Side-chain replacements in a minibinder against a Brevundimonas Hpt domain-containing protein

The target was an Hpt domain-containing protein from Brevundimonas, possibly a single domain of it. Its site was a mostly helical surface combining hydrophobic side chains, glycines and several arginines.

Target sequence: MSGIPEALRARFVERCRADLETLEGRPDQGVLHRLAHGLSGAGGTFGHPEISGAAGRIDDVLADGGEPEPGDLDALADALRAVIRSAG

Starting minibinder, 67 residues: SLEDLKELKRNLRKNMESYKALPPTGPEDRKFYEEAMADYKTSLAELEKIIREEEEKEKEKEGEKEQ

Structure prediction before any mutation:
């Protein structure tokens, strides 16, 4: 199975690192929606269903005008940490 | 494979278009939006270069009927 080119994977990892910092900084709903919306797509593209799953649930709730579940926020943060840890 | 790389390009472009369709709602959101759009464009440019290099490899392998 062909891998994703290393340069693209590395850029995705850096995005995960930046997004985790943003998420831990308690962003407003607009920034949170942006973050979840982007990771919902990119997580799938880069083969990380834990990211796209949690981000997608947050994205869906925010699109409907609701409030994200704390557990989904925690799941997204954990998934981001796992990707960062794997990359070193 | 070349087909996997082209599919990745298609998916990444789709991600970018989806991201763009969510308009920024404030100065902080706009900053994230602009940074991410620049990153998407850089990644697509890098991927296109990789695809072109892979296409050249396949030409060399196939165009073996030299002199």
């Amino acid at each position: 199975m062909s891998g994703i080119p290393e340069a693209l994977r590395a850029r995705f990892v850096e995005r995960c690192r930046a997004d985790l910092e943003t998420l831990e900084g308690r962003p407003d709903q607009g920034v949170l929606h942006r973050l979840a919306h982007g990771l919902s797509g990119a997580g799938g593209t880069f083969g990380h269903p834990e990211i796209s799953g949690a981000a997608g649930r947050i994205d869906d709730v925010l699109a409907d005008g609701g409030e994200p579940e704390p557990g989904d926020l925690d799941a997204l943060a954990d998934a981001l940490r796992a990707v960062i840890r794997s990359a070193g | 494979s070349l087909e996997d790389l082209k599919e990745l390009k298609r998916n990444l472009r789709k991600n970018m278009e989806s991201y763009k369709a969510l308009p920024p709602t404030g100065p902080e959101d706009r900053k994230f939006y602009e940074e991410a759009m620049a990153d998407y464009k850089t990644s697509l440019a890098e991927l296109e270069k990789i695809i072109r290099e892979e296409e050249e490899k396949e030409k060399e392998k196939e165009g073996e009927k030299e002199q």

All structures and binding effects described here, however plausible, were computed rather than measured.

The binder met the target with two helices and the intervening loop. Each design was made from, and compared with, the best one so far, termed the baseline.

Together, p.Ser18Asn, p.Asp29Thr and p.Phe32Tyr rendered the binder less potent in predicted binding. In the second helix, Thr29 lay against target Gly30 and Val31 but lacked the aspartate's salt bridge to target Arg34. In the first, Asn18 kept only the backbone hydrogen bond to target His37. These losses may have outweighed new hydrogen bonds from binder Tyr32 to target Asp19 and from binder Tyr19 to target Arg34.

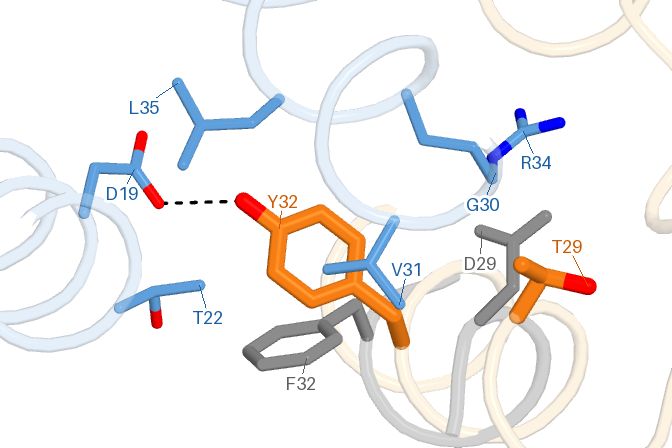
Replacements p.Phe32Tyr and p.Asp29Thr near target Asp19, Val31 and Arg34, with old side chains gray, new ones orange and target residues blue. Only one of the repeated predictions is pictured each time, with dashes for its possible hydrogen bonds; only those that persist from model to model count as bonds in the text.

The pair p.Thr42Ala and p.Leu47Ile left predicted affinity about as it was, and was not kept. In the second helix, Ala42 largely lost contact with target Arg11, while Ile47 touched target Pro5 as well as Leu8. Binder Asp39 gained a salt bridge to target Arg11, so small gains and losses may have cancelled.

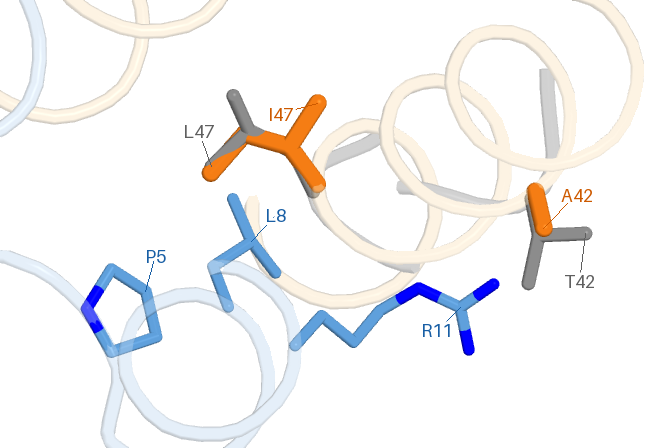
Replacements p.Leu47Ile and p.Thr42Ala with target Pro5, Leu8 and Arg11.

The p.Leu5Ile, p.Leu22Arg and p.Thr42Gln variant showed reduced binding in the prediction. Binder Leu22, in the loop, had rested against target His33, Arg34 and His37. Arginine hydrogen-bonded to both histidines and formed a salt bridge with target Asp59, but no longer packed against Arg34. Binder Ile5 and Gln42 kept their partners, suggesting that polar contacts were a poor exchange for the leucine's fit.

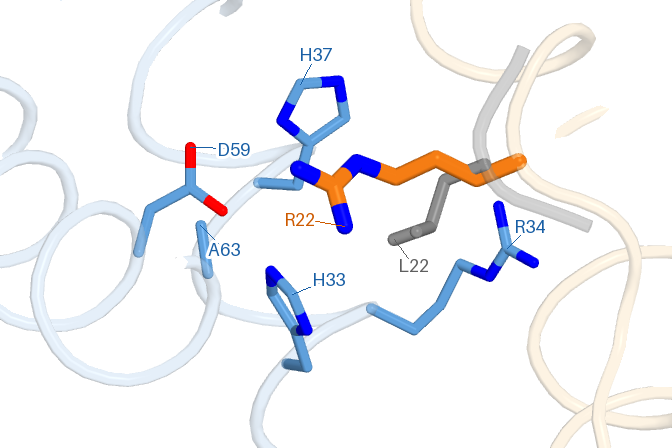
Replacement p.Leu22Arg with target His33, Arg34, His37 and Asp59.

As far as predicted binding went, p.Leu5Asn, p.Glu46Arg and p.Leu47Ser were jointly neutral, and the baseline stood. Binder Asn5 and Ser47 only grazed target Pro5 and Leu8, respectively. Arg46 replaced a salt bridge to target Arg11 with a nearby like charge, but lay against target Ala7 and Leu8. That packing, and a new bridge from binder Asp39 to target Arg11, may have compensated.

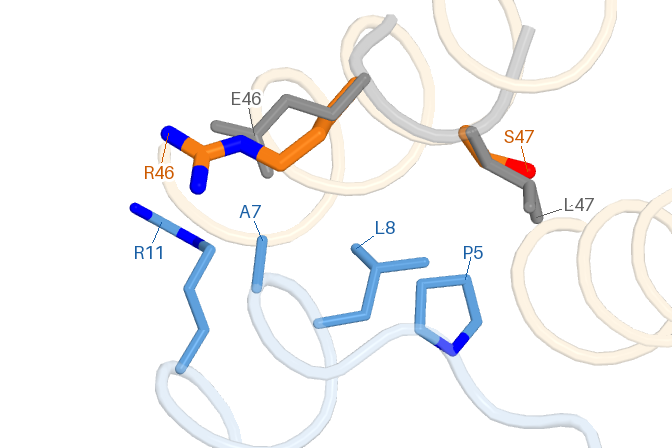
Replacements p.Glu46Arg and p.Leu47Ser with target Pro5, Ala7, Leu8 and Arg11.

Combining p.Asp29Leu and p.Tyr40Phe made the modelled binder less potent. Leu29, like threonine earlier, contacted target Gly30 and Val31 and offered no charge to pair with target Arg34. Phe40, in the second helix, lost the tyrosine's faint contact with target Arg15 and Gly38. The missing salt bridge seemed the likelier cause, although the replacements were not separated.

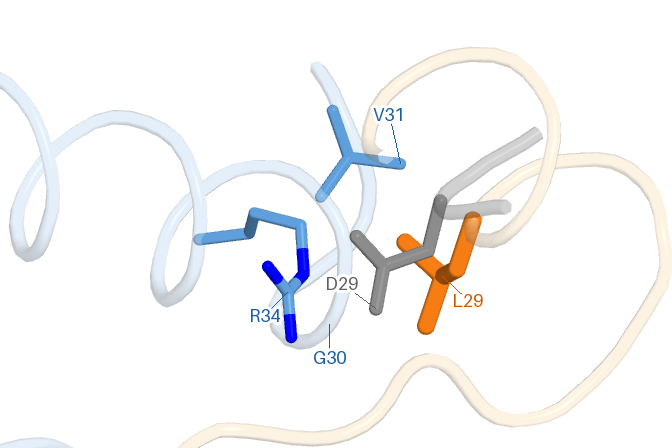
Replacement p.Asp29Leu with target Gly30, Val31 and Arg34.

The set p.Leu22His, p.Tyr40His and p.Leu47Val greatly weakened predicted affinity. His22 retained the backbone hydrogen bond to target Arg34 but none of the leucine's packing. His40 hydrogen-bonded to target Arg15, and Val47 still touched target Leu8. Elsewhere, binder Leu12 lost target Phe46 and binder Asn15 lost target Gly41 and Thr45, so a disturbed first helix may have deepened the decline.

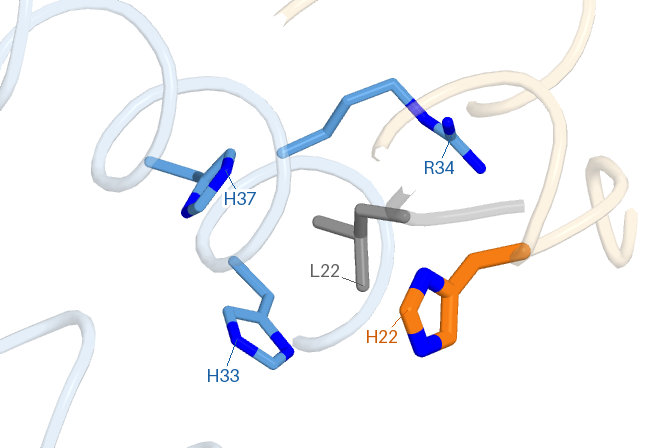
Replacement p.Leu22His with target His33, Arg34 and His37.

The p.Leu8Phe and p.Leu22Ala variant showed reduced computed binding. In the first helix, Phe8 extended beyond the leucine's partner, target Ile4, to target Pro5, Leu8, Thr45 and Phe46. Ala22, however, was too short to pack against target His33, Arg34 and His37. The broader contact at position 8 either failed to offset this loss or was itself unfavorable.

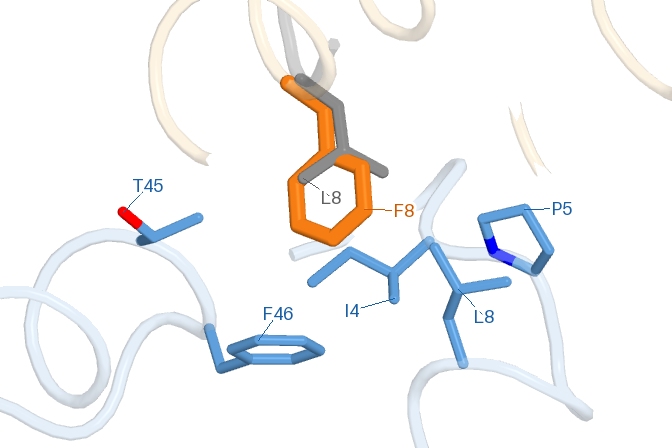
Replacement p.Leu8Phe with target Ile4, Pro5, Leu8, Thr45 and Phe46.

For predicted binding, p.Leu8Asn, p.Leu12Tyr and p.Tyr40Ser together were strongly detrimental. The binder could not be placed reliably on the target, so no new contacts could be assigned. Binder Leu8 and Leu12 had covered target Ile4 and Phe46, and polar groups plausibly suited that hydrophobic patch poorly.

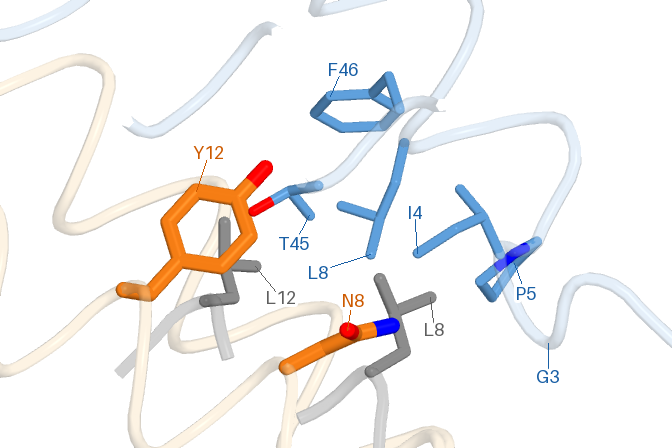
Replacements p.Leu8Asn and p.Leu12Tyr with target Ile4, Thr45 and Phe46.

Introducing p.Leu8Gln and p.Leu47His rendered the binder far less potent in the prediction. Gln8 still touched target Ile4 and added a hydrogen bond to the backbone of target Gly3, while His47 remained against target Leu8. Binder Leu12 again lost target Phe46. An amide beside the hydrophobic patch may have unsettled the first helix, though the contacts did not fully explain so large a decline.

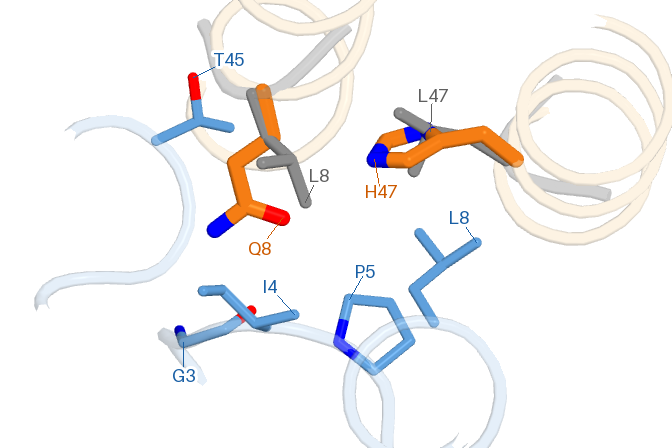
Replacements p.Leu8Gln and p.Leu47His with target Gly3, Ile4 and Leu8.

The combination of p.Asp4Glu, p.Leu22Met and p.Asp29Ser weakened expected affinity. Met22 reproduced the leucine's contacts, and Glu4, early in the first helix, exchanged packing against target Ser2 for a glancing contact with target Gly3. Ser29 lost the salt bridge to target Arg34, again pointing to the value of a negative charge at position 29.

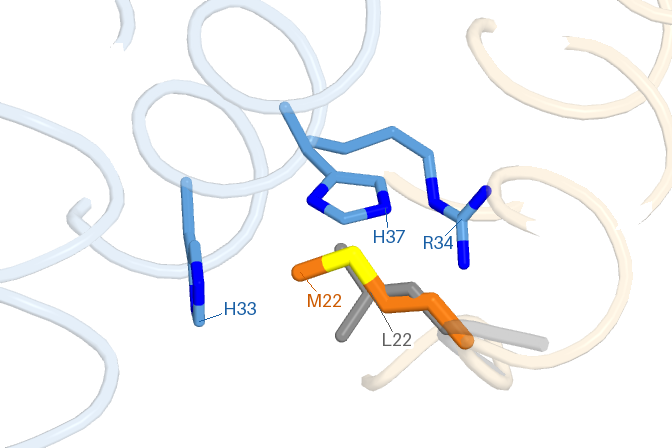
Replacement p.Leu22Met with target His33, Arg34 and His37.

The p.Glu28Val and p.Tyr33Trp variant showed essentially unchanged predicted binding and was not adopted. In the second helix, Val28 made firmer contact with target Val31, and Trp33 lay against target Arg34 as tyrosine had. Extra hydrophobic surface here appeared to offer little.

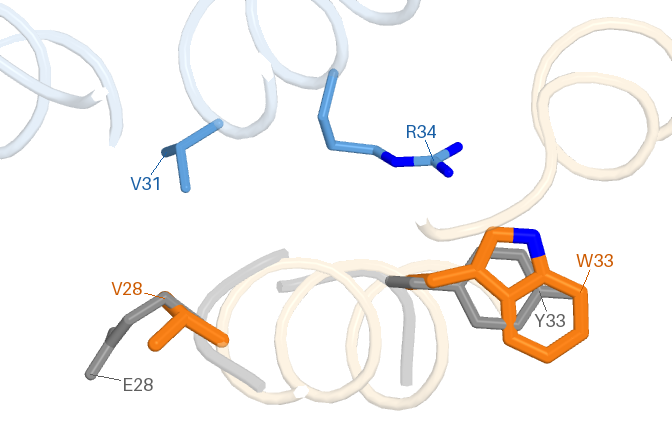
Replacements p.Glu28Val and p.Tyr33Trp with target Val31 and Arg34.

In terms of modelled binding, p.Asn15Leu with p.Leu47Tyr was detrimental. Leu15 spread over target Gly38, Gly41 and Ala42 but could not hydrogen-bond to target Thr45. Binder Leu12 lost target Phe46, and binder Ser18 lost its backbone hydrogen bond to target His37. Since Tyr47 still contacted target Leu8, the loss of a polar anchor at position 15 was the more plausible cause.

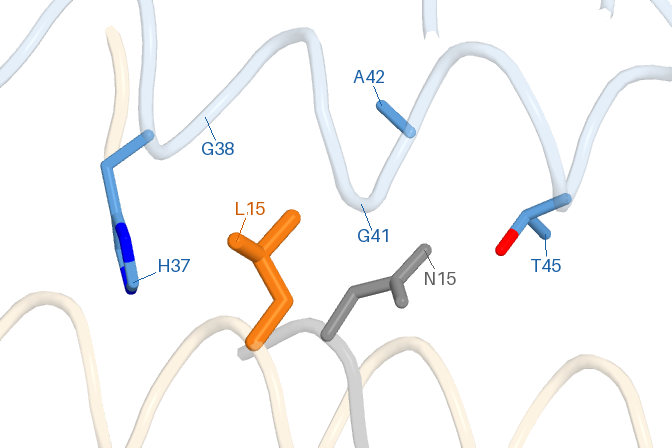
Replacement p.Asn15Leu with target Gly38, Gly41, Ala42 and Thr45.

Together, p.Asn15Asp and p.Ser18Tyr rendered the binder more potent in predicted binding, and this design became the baseline. Asp15, similar in shape to asparagine, preserved the contact with target Gly41 and the hydrogen bond to target Thr45. Tyr18 kept the backbone hydrogen bond to target His37, replaced serine's other bond to it with packing, and reached far enough to hydrogen-bond to target Asp59. The new contacts suggested a larger role for tyrosine, but neither replacement was tried alone.

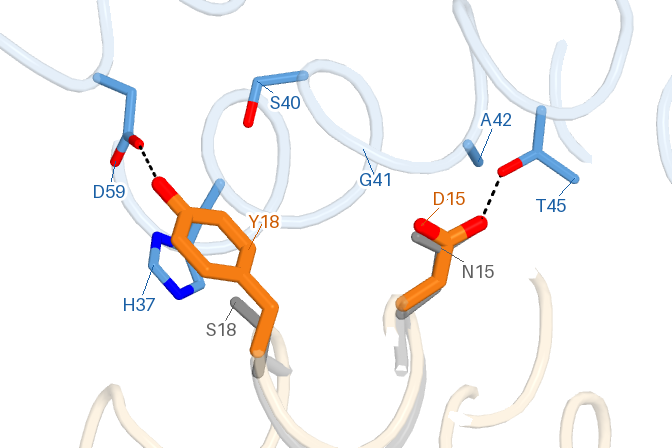
Replacements p.Asn15Asp and p.Ser18Tyr with target His37, Gly41, Thr45 and Asp59.

The pair p.Phe32Tyr and p.Tyr33Lys improved predicted affinity, and both were carried forward. Tyr32 added target Arg34 to its contacts with target Thr22 and Val31, and binder Tyr40 settled against target Arg15. Lys33 stayed against target Arg34 despite their like charges, so its contacts did not explain the gain. Tyr32 had also appeared in the first design, whose decline may therefore have come from the accompanying replacements.

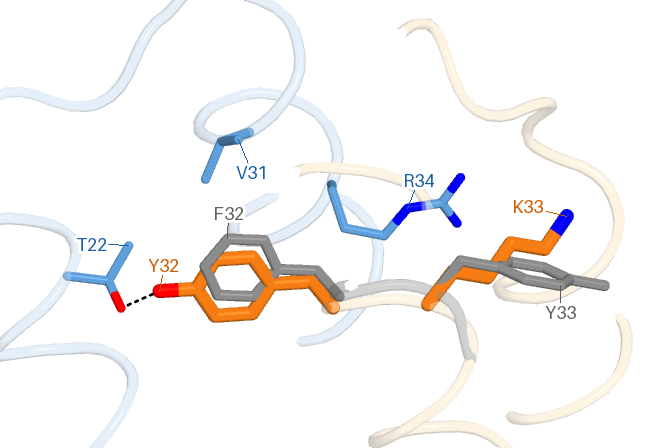
Replacements p.Phe32Tyr and p.Tyr33Lys with target Thr22, Val31 and Arg34.

The p.Leu22Ile, p.Tyr32Phe and p.Tyr40Arg variant showed sharply reduced computed binding. Arg40 put a positive charge beside target Arg15, where tyrosine had packed and hydrogen-bonded. Ile22, branched nearer the backbone than leucine, lost target His33 and His37, whereas Phe32 kept its packing partners and added target Leu35. Binder Asp15 also lost target Gly41 and Thr45. Repulsion and a poorer loop fit may together have shifted the binder.

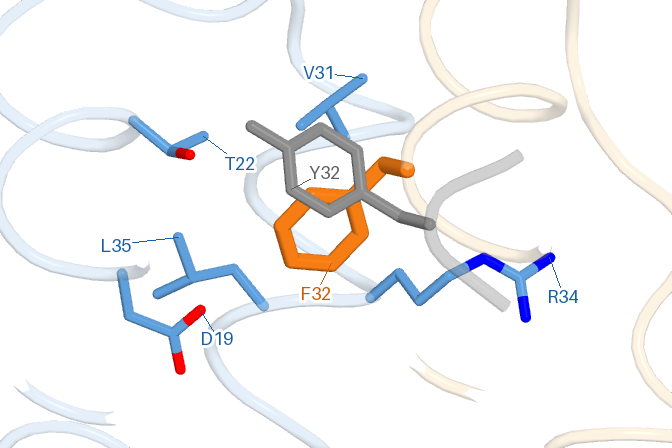
Replacement p.Tyr32Phe with target Thr22, Val31, Arg34 and Leu35.

As far as predicted binding went, p.Tyr19Ala, p.Ala36Glu and p.Glu46Ile were jointly beneficial and gave a new baseline. In the second helix, Glu36 formed a salt bridge with target Arg15 where alanine had made no lasting contact. Ile46 traded the bridge to target Arg11 for hydrophobic contact with target Leu8. In the first helix, Ala19 gave up packing against target Arg34 and Gly38 but kept its backbone hydrogen bond to Arg34, and binder Pro23 gained one to the same arginine. The new charge pair and packing plausibly outweighed the losses, though individual contributions were unresolved.

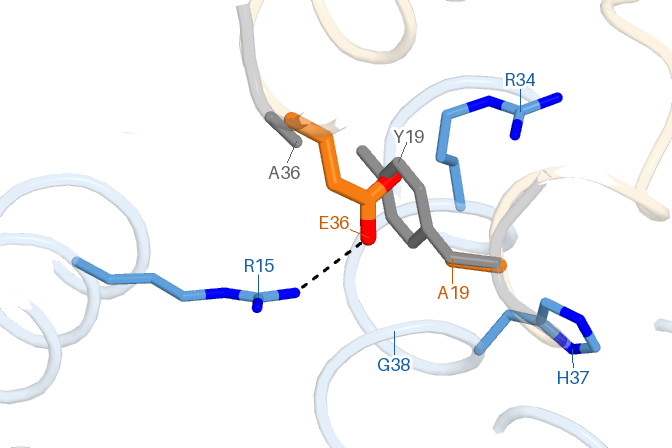
Replacements p.Tyr19Ala and p.Ala36Glu with target Arg15, Arg34 and Gly38.

Combining p.Leu8Val and p.Lys33Arg made the modelled binder less potent. The shorter Val8 touched target Thr45 instead of Ile4. Arg33, like lysine, lay against target Arg34 with like charges close together. The lost Ile4 contact was the clearer change, but a cost from arginine could not be excluded.

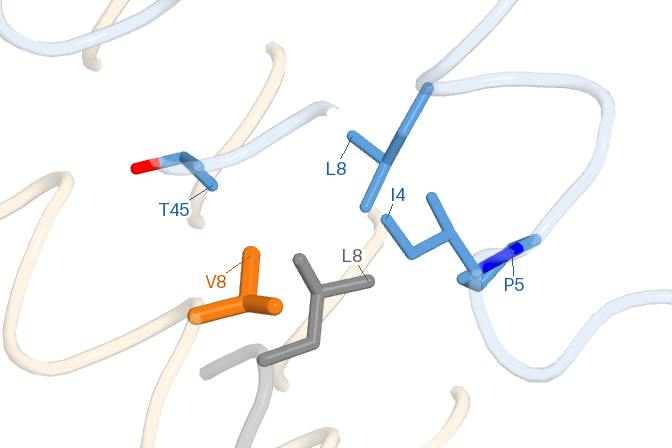
Replacement p.Leu8Val with target Ile4, Pro5, Leu8 and Thr45.

The pair p.Asn11Asp and p.Leu22Met left expected affinity much as it was, and was not kept. Asp11, in the first helix, remained against target Thr45, and Met22 again matched the leucine's contacts. This tolerance suggested that the earlier methionine design had suffered from its other replacements.

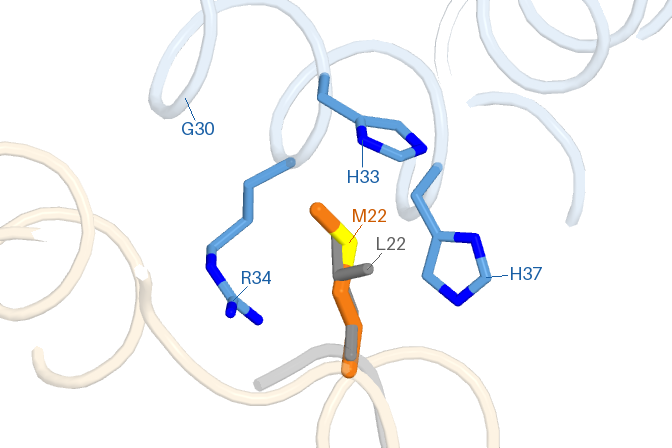
Replacement p.Leu22Met with target Gly30, His33, Arg34 and His37.

The best design overall carried p.Asn15Asp, p.Ser18Tyr, p.Tyr19Ala, p.Phe32Tyr, p.Tyr33Lys, p.Ala36Glu and p.Glu46Ile. Its predicted binding was far better than that of the starting design, and its interface was modelled with confidence.

Final sequence: SLEDLKELKRNLRKDMEYAKALPPTGPEDRKYKEEEMADYKTSLAILEKIIREEEEKEKEKEGEKEQ

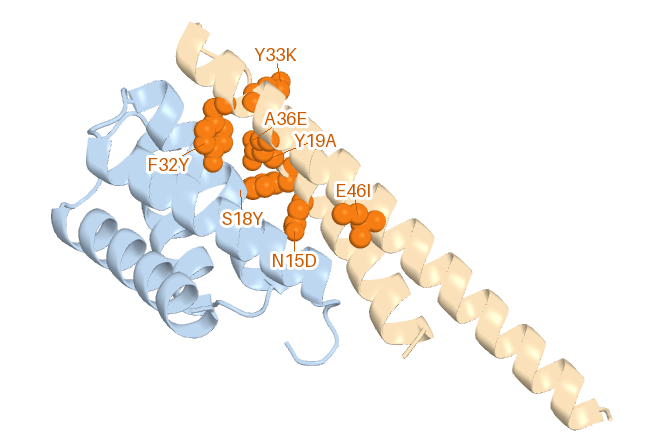
The whole final complex, with the target pale blue, the binder pale orange and side chains that differ from the start as orange spheres.

Overall, the predictions favored acidic side chains facing the target's arginines: binder Asp29, Glu36 and Asp39 paired with target Arg34, Arg15 and Arg11, respectively. They favored leucines at binder positions 8 and 12 over target Ile4 and Phe46, a small hydrogen-bonding residue at 15 for target Thr45, and leucine or methionine at 22 against target His33, Arg34 and His37. In the best design, binder tyrosines at 18, 32 and 40 hydrogen-bonded to target Asp59, Asp19 and Arg15, respectively, and binder Ile46 and Leu47 covered target Leu8.

The predictions argued against removing the charge at binder position 29, placing polar or shorter residues at 8, losing the hydrogen bond at 15, giving up packing at 22, or replacing the tyrosine at 40, particularly with a positive charge. Because replacements always came in groups, these preferences were inferences, best supported where a pattern recurred, as at positions 8, 22 and 29.